Design review of a helical minibinder against tRNA(adenine(34)) deaminase

Target sequence: MADAVVWLRQALELARENAVKGGRPFGAVVVKDGKVIATGVNEILKTNDPTSHAELNAIRQASTVLGTPRLNGCAIYASGQPCPMCLAAIHMSGITSVTYAYSNAEGEPFGLSSAAVYDQLARPLSEQSISARHLPLRFEDGEELYALWKRSTI

Starting binder sequence: NLEALDKAHDALLELTMELFEERNRIIEENGLSKKEVKEVYSFFSEPRDVIDKKSKEIIREYNELKAQ

Predicted complex (target, then binder):
């Protein structure tokens, strides 16, 4: 628990620094075996990349440092509650421990909440504001794409 | 060896946290303008970037040895 406070404090200081420099106030730290293996800040305004969230940047860097897309055994410490995109990345990478300091409710008065996106994702796909269409197109030669892939890896 | 790399990482983390604390102390104690605050942040972020780079190198070496 004391170690968690240090890592969360680092994420908060990164967020403050980013904000002072004109960025959005978000920082993140990825830890494995008691070591800080990567950090990230929100770089959306610097890069115009809408996915450049602190957590996603830290995850990307952690995978590079460790040489693997699997981050099992890692924990992430974020200044703010992860948005749905970052939480999905946390799940898909195998991270199972997330600690954050500021909730979505605390960010809401400042336009920093992702609650509306969480609300959308809780709905069935057909009921979301995104128009998603399943069009089951197949190759004319009859080849099955996933079968091709499986046969190539066996 | 793994113990030496672990200690080096811990030392670099302590330096990182000390840089944050000293930056914050200077800002609190000196009545700085917005421009001066940004300059102090920039001044302290440069050595921290170097520390971060070295920490990543240590982690890479640590994991390579551990995998043996």
């Amino acid at each position: 628990m004391a170690d968690a406070v240090v890592w969360l404090r680092q994420a908060l200081e990164l967020a403050r620094e980013n904000a002072v420099k004109g960025g959005r106030p978000f920082g993140a730290v990825v830890v494995k075996d008691g070591k800080v293996i990567a950090t990230g800040v929100n770089e959306i305004l610097k890069t115009n990349d809408p996915t450049s969230h602190a957590e996603l940047n830290a995850i990307r860097q952690a995978s590079t440092v460790l040489g693997t897309p699997r981050l099992n055994g890692c924990a992430i410490y974020a200044s703010g509650q992860p948005c749905p995109m970052c939480l999905a990345a946390i799940h898909m990478s195998g991270i199972t421990s997330v600690t954050y300091a500021y909730s979505n409710a605390e960010g809401e008065p400042f336009g920093l909440s992702s609650a509306a996106v969480y609300d959308q994702l809780a709905r069935p796909l057909s009921e979301q504001s995104i128009s998603a269409r399943h069009l089951p197109l197949r190759f004319e030669d009859g080849e099955e794409l996933y079968a091709l892939w499986k046969r190539s890896t066996i | 060896n793994l113990e030496a790399l672990d200690k080096a990482h811990d030392a670099l983390l302590e330096l990182t946290m000390e840089l944050f604390e000293e930056r914050n102390r200077i800002i609190e104690e000196n009545g700085l303008s917005k421009k001066e605050v940004k300059e102090v942040y920039s001044f302290f972020s440069e050595p921290r970037d170097v520390i971060d780079k070295k920490s990543k190198e240590i982690i890479r070496e640590y994991n390579e040895l551990k995998a043996q």

The site on the deaminase has two parts. One is a largely polar helix carrying target R9, Q10, E13, R16, E17 and K21, with nonpolar footholds at L14 and V20. The other is a strand region, including target K32, D33, K35, V36 and I37, beside a helix carrying target Q61, V65 and L66.

The 68-residue binder lays two helices across this surface. Its first runs from D6, paired with target K35, to R23 and N24 at target E13. Its second returns from Y41, against target V20, to K66, paired with target D33. All structures and effects here are computational: a prediction, not an experiment, decides each outcome. Every trial mutates the template, meaning the best binder so far, and is compared with it.

Trial 1 combines H9M, M17T and N63L, and is predicted to be deleterious. Binder H9 lies against target K35 and V36 and hydrogen-bonds to the V36 backbone, whereas methionine keeps only the K35 contact. The short threonine at 17 loses the hold that methionine has on target R9 and Q10. Leucine at 63 does settle against target L66, but the losses along the first helix probably outweigh that gain.

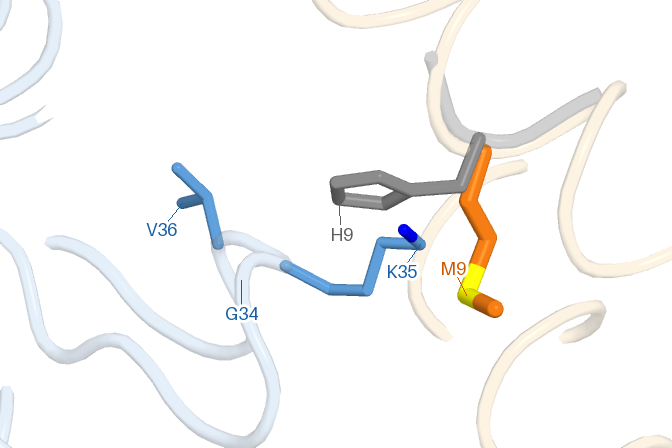
H9M beside target G34, K35 and V36, with the old side chain gray, the new one orange and target residues blue. Dashes in these pictures mark polar contacts in a single prediction; some don't hold up in repeat predictions, and the text doesn't count them.

Trial 2 makes N1S, which is predicted to be neutral. Neither asparagine nor serine at this end of the binder makes lasting contact with the target, and the starting design remains the template.

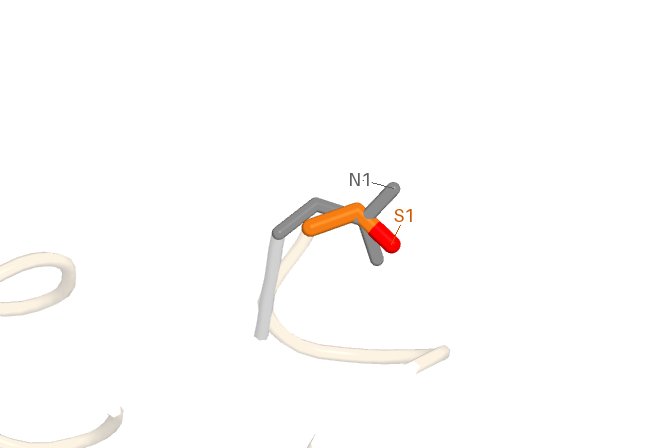
N1S, with no target residue near enough to be drawn.

Trial 3 makes N63F and comes out far ahead in the prediction. Near the end of the binder's second helix, asparagine only grazes target L66. Phenylalanine rests against target K32, D33, I37 and L66. The ring probably covers a nonpolar patch formed by the isoleucine, the leucine and the carbon portions of their charged neighbors. Because the mutation stands alone, the gain belongs to it, and F63 enters the template.

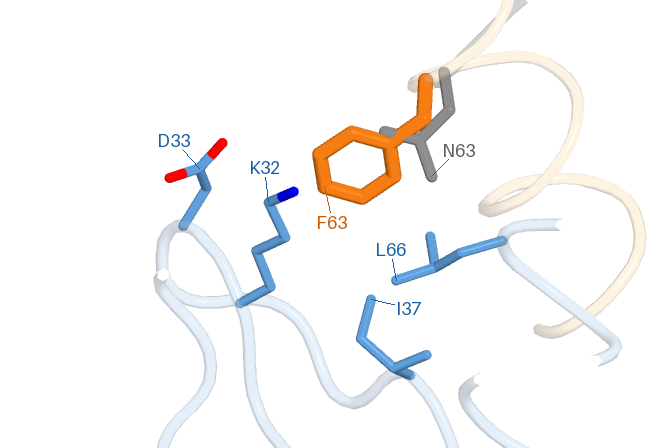
N63F among target K32, D33, I37 and L66.

Trial 4 introduces D6E, F20N and R48M, which together are predicted to weaken binding greatly. Glutamate at 6 preserves the salt bridge to target K35. Asparagine at 20, however, hardly reaches target E13, where the ring had covered both E13 and L14, and methionine at 48 cannot replace the arginine's salt bridge to target E17. Either loss could account for the drop.

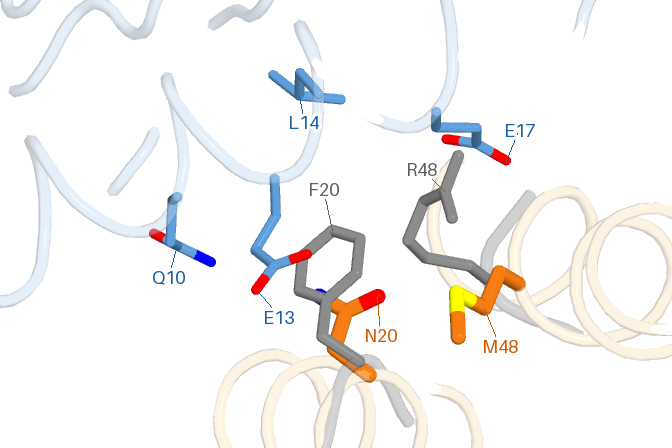
F20N and R48M with target Q10, E13, L14 and E17.

In trial 5, L13Q, M17L and K56T are predicted to be beneficial. Glutamine at 13 keeps the leucine's contact with target V36 and adds a hydrogen bond to target Q10, while binder D10 gains a salt bridge to target K35. The new L17 and T56 touch the target more lightly than their predecessors. The added polar bonds may explain the gain, though no mutation is isolated. All three are carried forward.

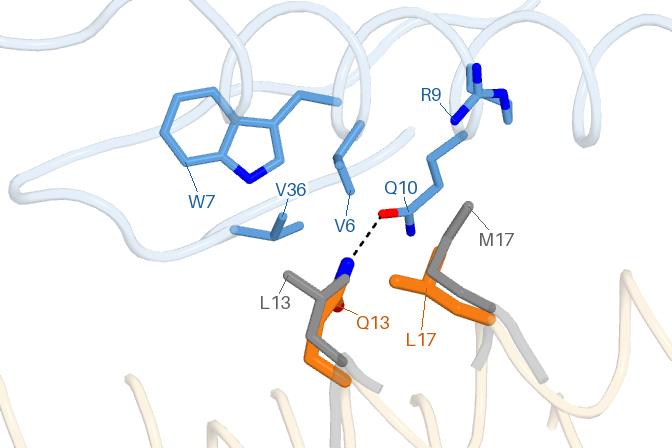
L13Q and M17L with target V6, W7, R9, Q10 and V36.

Trial 6, with D6W, Q13H, Y62E and K66L, scores far below the template. Histidine at 13 reproduces the glutamine's contacts. Tryptophan at 6 still leans on target K35 but cannot pair with its charge, glutamate at 62 leaves that lysine, and leucine at 66 gives up the salt bridge to target D33. Binder F63 also loses target D33 and I37, suggesting that this whole end of the interface loosens.

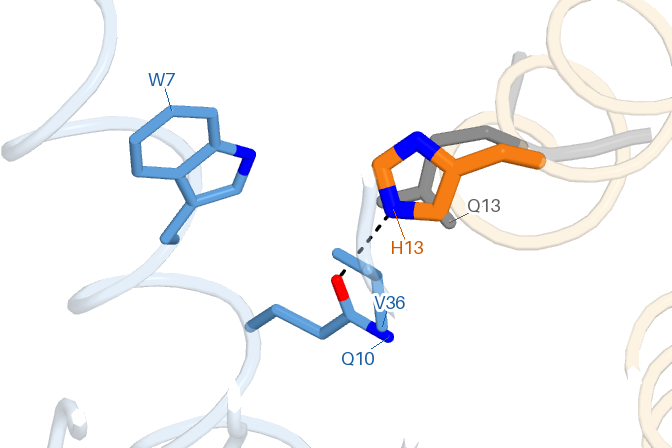
Q13H with target W7, Q10 and V36.

Trial 7 brings K7Y, R48Y, K53Q and F63N, and is predicted to be strongly harmful. Binder positions 7 and 53 have no lasting target partner before or after. Tyrosine at 48 forfeits the salt bridge to target E17, and asparagine at 63 trades the ring's broad contact for a brush with target L66. Undoing trial 3 is probably costly in itself, so the share due to R48Y is unclear.

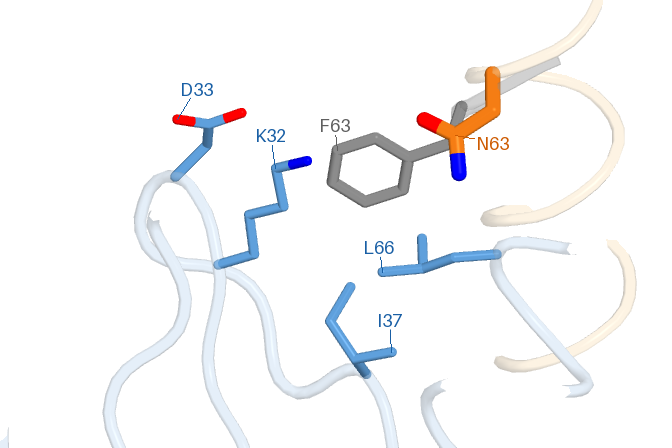
F63N with target K32, D33, I37 and L66.

Trial 8 tries D6N, Q13I, L17Q and F63W, and falls far behind in the prediction. Asparagine at 6 reduces the salt bridge with target K35 to a hydrogen bond. Isoleucine at 13 reaches target W7 but cannot hydrogen-bond to target Q10, and glutamine at 17 makes only glancing contacts. Tryptophan at 63 retains target K32, D33 and L66 yet misses I37. The larger ring may fit less well, although the polar losses confound that reading.

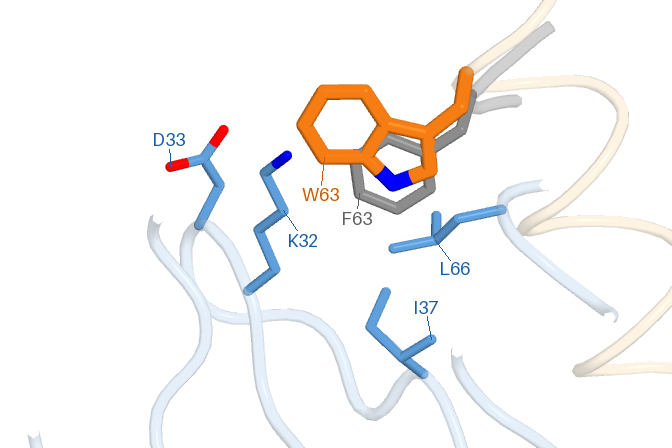
F63W with target K32, D33, I37 and L66.

In trial 9, D6L, Y41F, Y62V and F63M are predicted to be highly deleterious. Phenylalanine at 41 keeps target E17 and V20 and adds R16, making it the least likely cause. Leucine at 6 and valine at 62 largely abandon target K35, and methionine at 63 holds only target L66. The salt bridge from binder K66 to target D33 also disappears, again suggesting a poorer fit along the strand region.

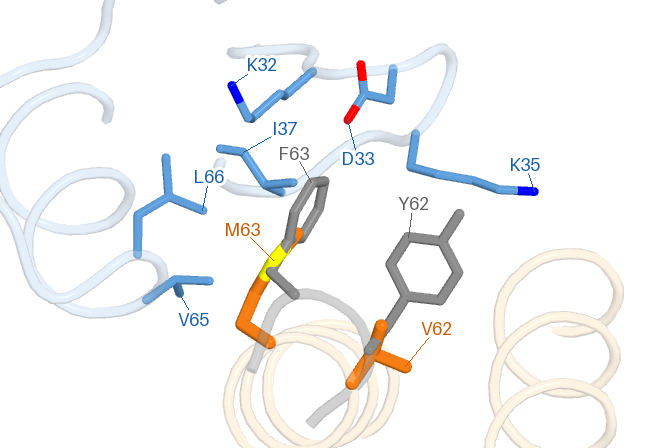
F63M and Y62V with target K32, D33, K35, I37, V65 and L66.

Trial 10 makes K38R, which is predicted to be harmless but no help. Both long, positive side chains merely skim target V20, a nonpolar residue that offers no partner for their charge. The template keeps lysine.

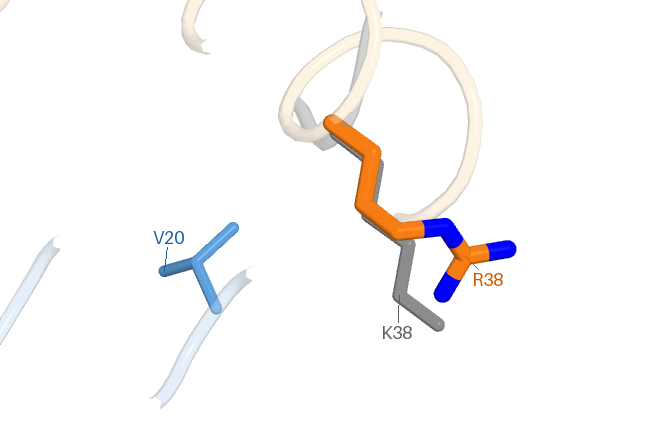
K38R beside target V20.

Trial 11 combines Q13H, I59V and R60K, and scores about level with the template. Histidine again bonds to target Q10 and lies against target V36, so it is an unlikely culprit in trial 6. The smaller valine at 59 keeps target I37 but releases K35, which binder F63 now touches, and lysine at 60 draws back from target V65. These modest changes appear tolerated together, but none is adopted.

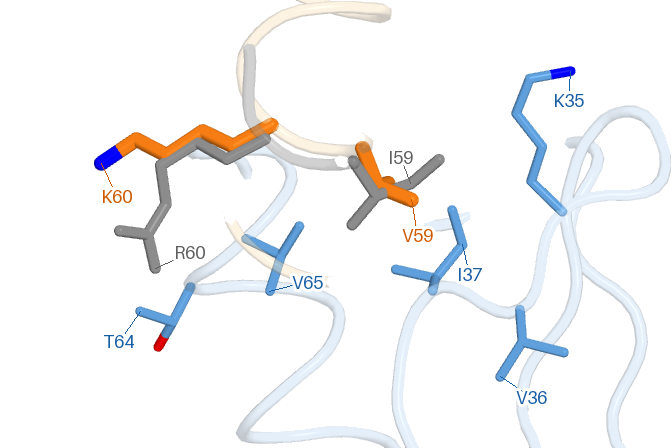
I59V and R60K with target K35, V36, I37, T64 and V65.

In trial 12, T16I is predicted to be neutral and is not kept. Isoleucine, like threonine, only brushes target Q10. The bonds from binder D10 to target K35 and from binder Q13 to target Q10 vanish at no evident cost, which casts doubt on them as the explanation for trial 5.

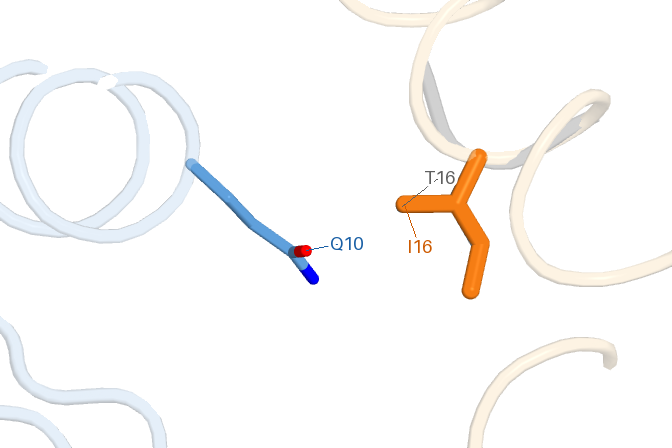
T16I beside target Q10.

Trial 13 introduces F20Y, R23G and R60V, and is predicted to weaken binding sharply. Tyrosine at 20 stays on target E13 but loses L14, and valine at 60 scarcely reaches target V65. Glycine at 23 removes salt bridges to target E13 and E17 and may also destabilize the binder's helix. Losing a positive partner for these acids is a plausible cause, though not one tested separately.

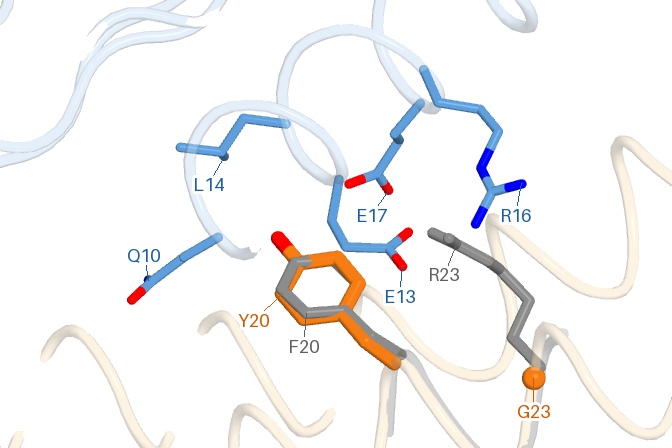
F20Y and R23G with target Q10, E13, L14, R16 and E17.

Trial 14 introduces T16I, E18G, F43A and D49E, and is predicted to strengthen binding. Aspartate at 49 has no lasting target contact, while the longer glutamate forms a salt bridge with target K21, despite approaching the like charge of target E17. Binder L17, Y41 and S45 gain packing against target Q10, R16 and E17, respectively. T16I is neutral alone and positions 18 and 43 stay off the target, so D49E is the most direct explanation, but indirect effects cannot be excluded. All four join the template.

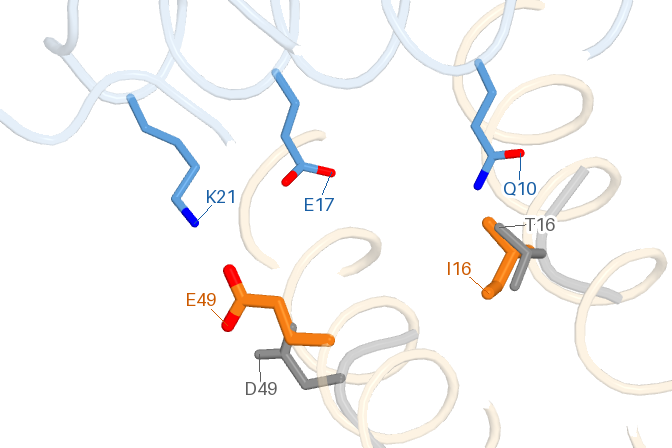
D49E and T16I with target Q10, E17 and K21.

Trial 15, with D6E, L17K, N24F and T56K, scores below this new template. Glutamate at 6 keeps the bridge to target K35, and lysine at 56 gains target A38 and V65 and a hydrogen bond to Q61. Against that, lysine at 17 leaves target Q10, and phenylalanine at 24 loses the asparagine's hydrogen bonds to target E13 and R16. The losses on the polar helix seem to outweigh the new contacts.

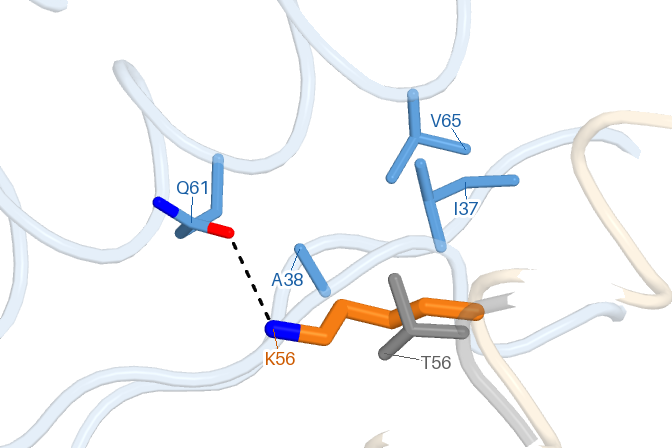
T56K with target I37, A38, Q61 and V65.

Trial 16 makes L17Q, F20L and I59M, and comes out behind in the prediction. Glutamine at 17 sits more loosely on target Q10, leucine at 20 no longer reaches target L14, and methionine at 59 keeps target K35 and I37 but loses V65. Each mutation thins the packing, and their effects may add up.

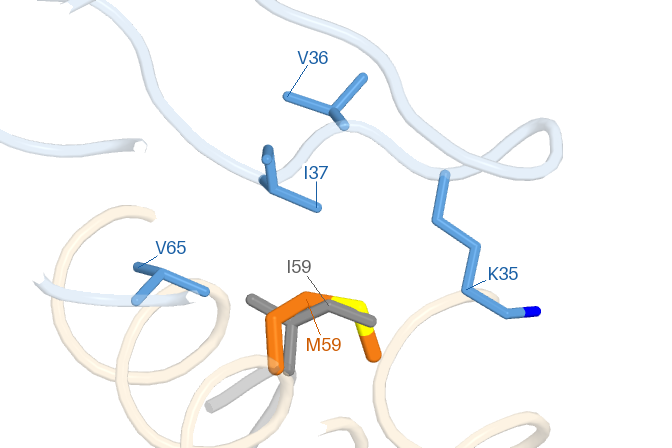
I59M with target K35, V36, I37 and V65.

The best design is therefore the template from trial 14, carrying L13Q, T16I, M17L, E18G, F43A, D49E, K56T and N63F. It scores far above the start, and its interface is predicted with confidence.

Final binder sequence: NLEALDKAHDALQELILGLFEERNRIIEENGLSKKEVKEVYSAFSEPREVIDKKSTEIIREYFELKAQ

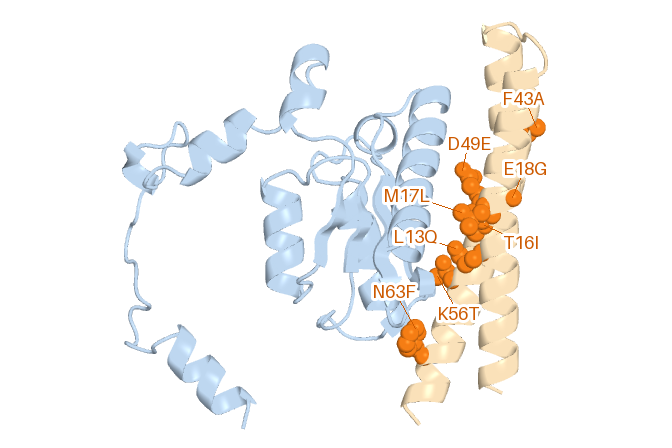
The final complex, with the target pale blue, the binder pale orange and side chains that differ from the start as orange spheres.

The predictions most clearly favor phenylalanine at binder position 63, against target K32, I37 and L66. Leucine, methionine and tryptophan there all miss I37, though each appears only alongside other mutations. Around this anchor, the favored designs keep an acid at 6 and tyrosine at 62 for target K35, histidine at 9 for the target V36 backbone, a branched nonpolar residue at 59 for target I37, and lysine at 66 for target D33.

Along the target's polar helix, the predictions favor matched charges: arginines at binder 23 and 48 for target E13 and E17, and probably glutamate at 49 for target K21. They also favor asparagine at 24 for hydrogen bonds, phenylalanine at 20 to reach target L14, and leucine at 17 beside target Q10. These preferences are inferred from grouped mutations and are less certain than the one at 63. The single swaps at binder 1, 16 and 38 make little difference, and position 13 accepts glutamine or histidine. What the predictions disfavor is replacing the rings at 20, 62 and 63, or exchanging a salt bridge or hydrogen bond at 6, 9, 23, 24, 48 or 66 for a side chain that cannot make it.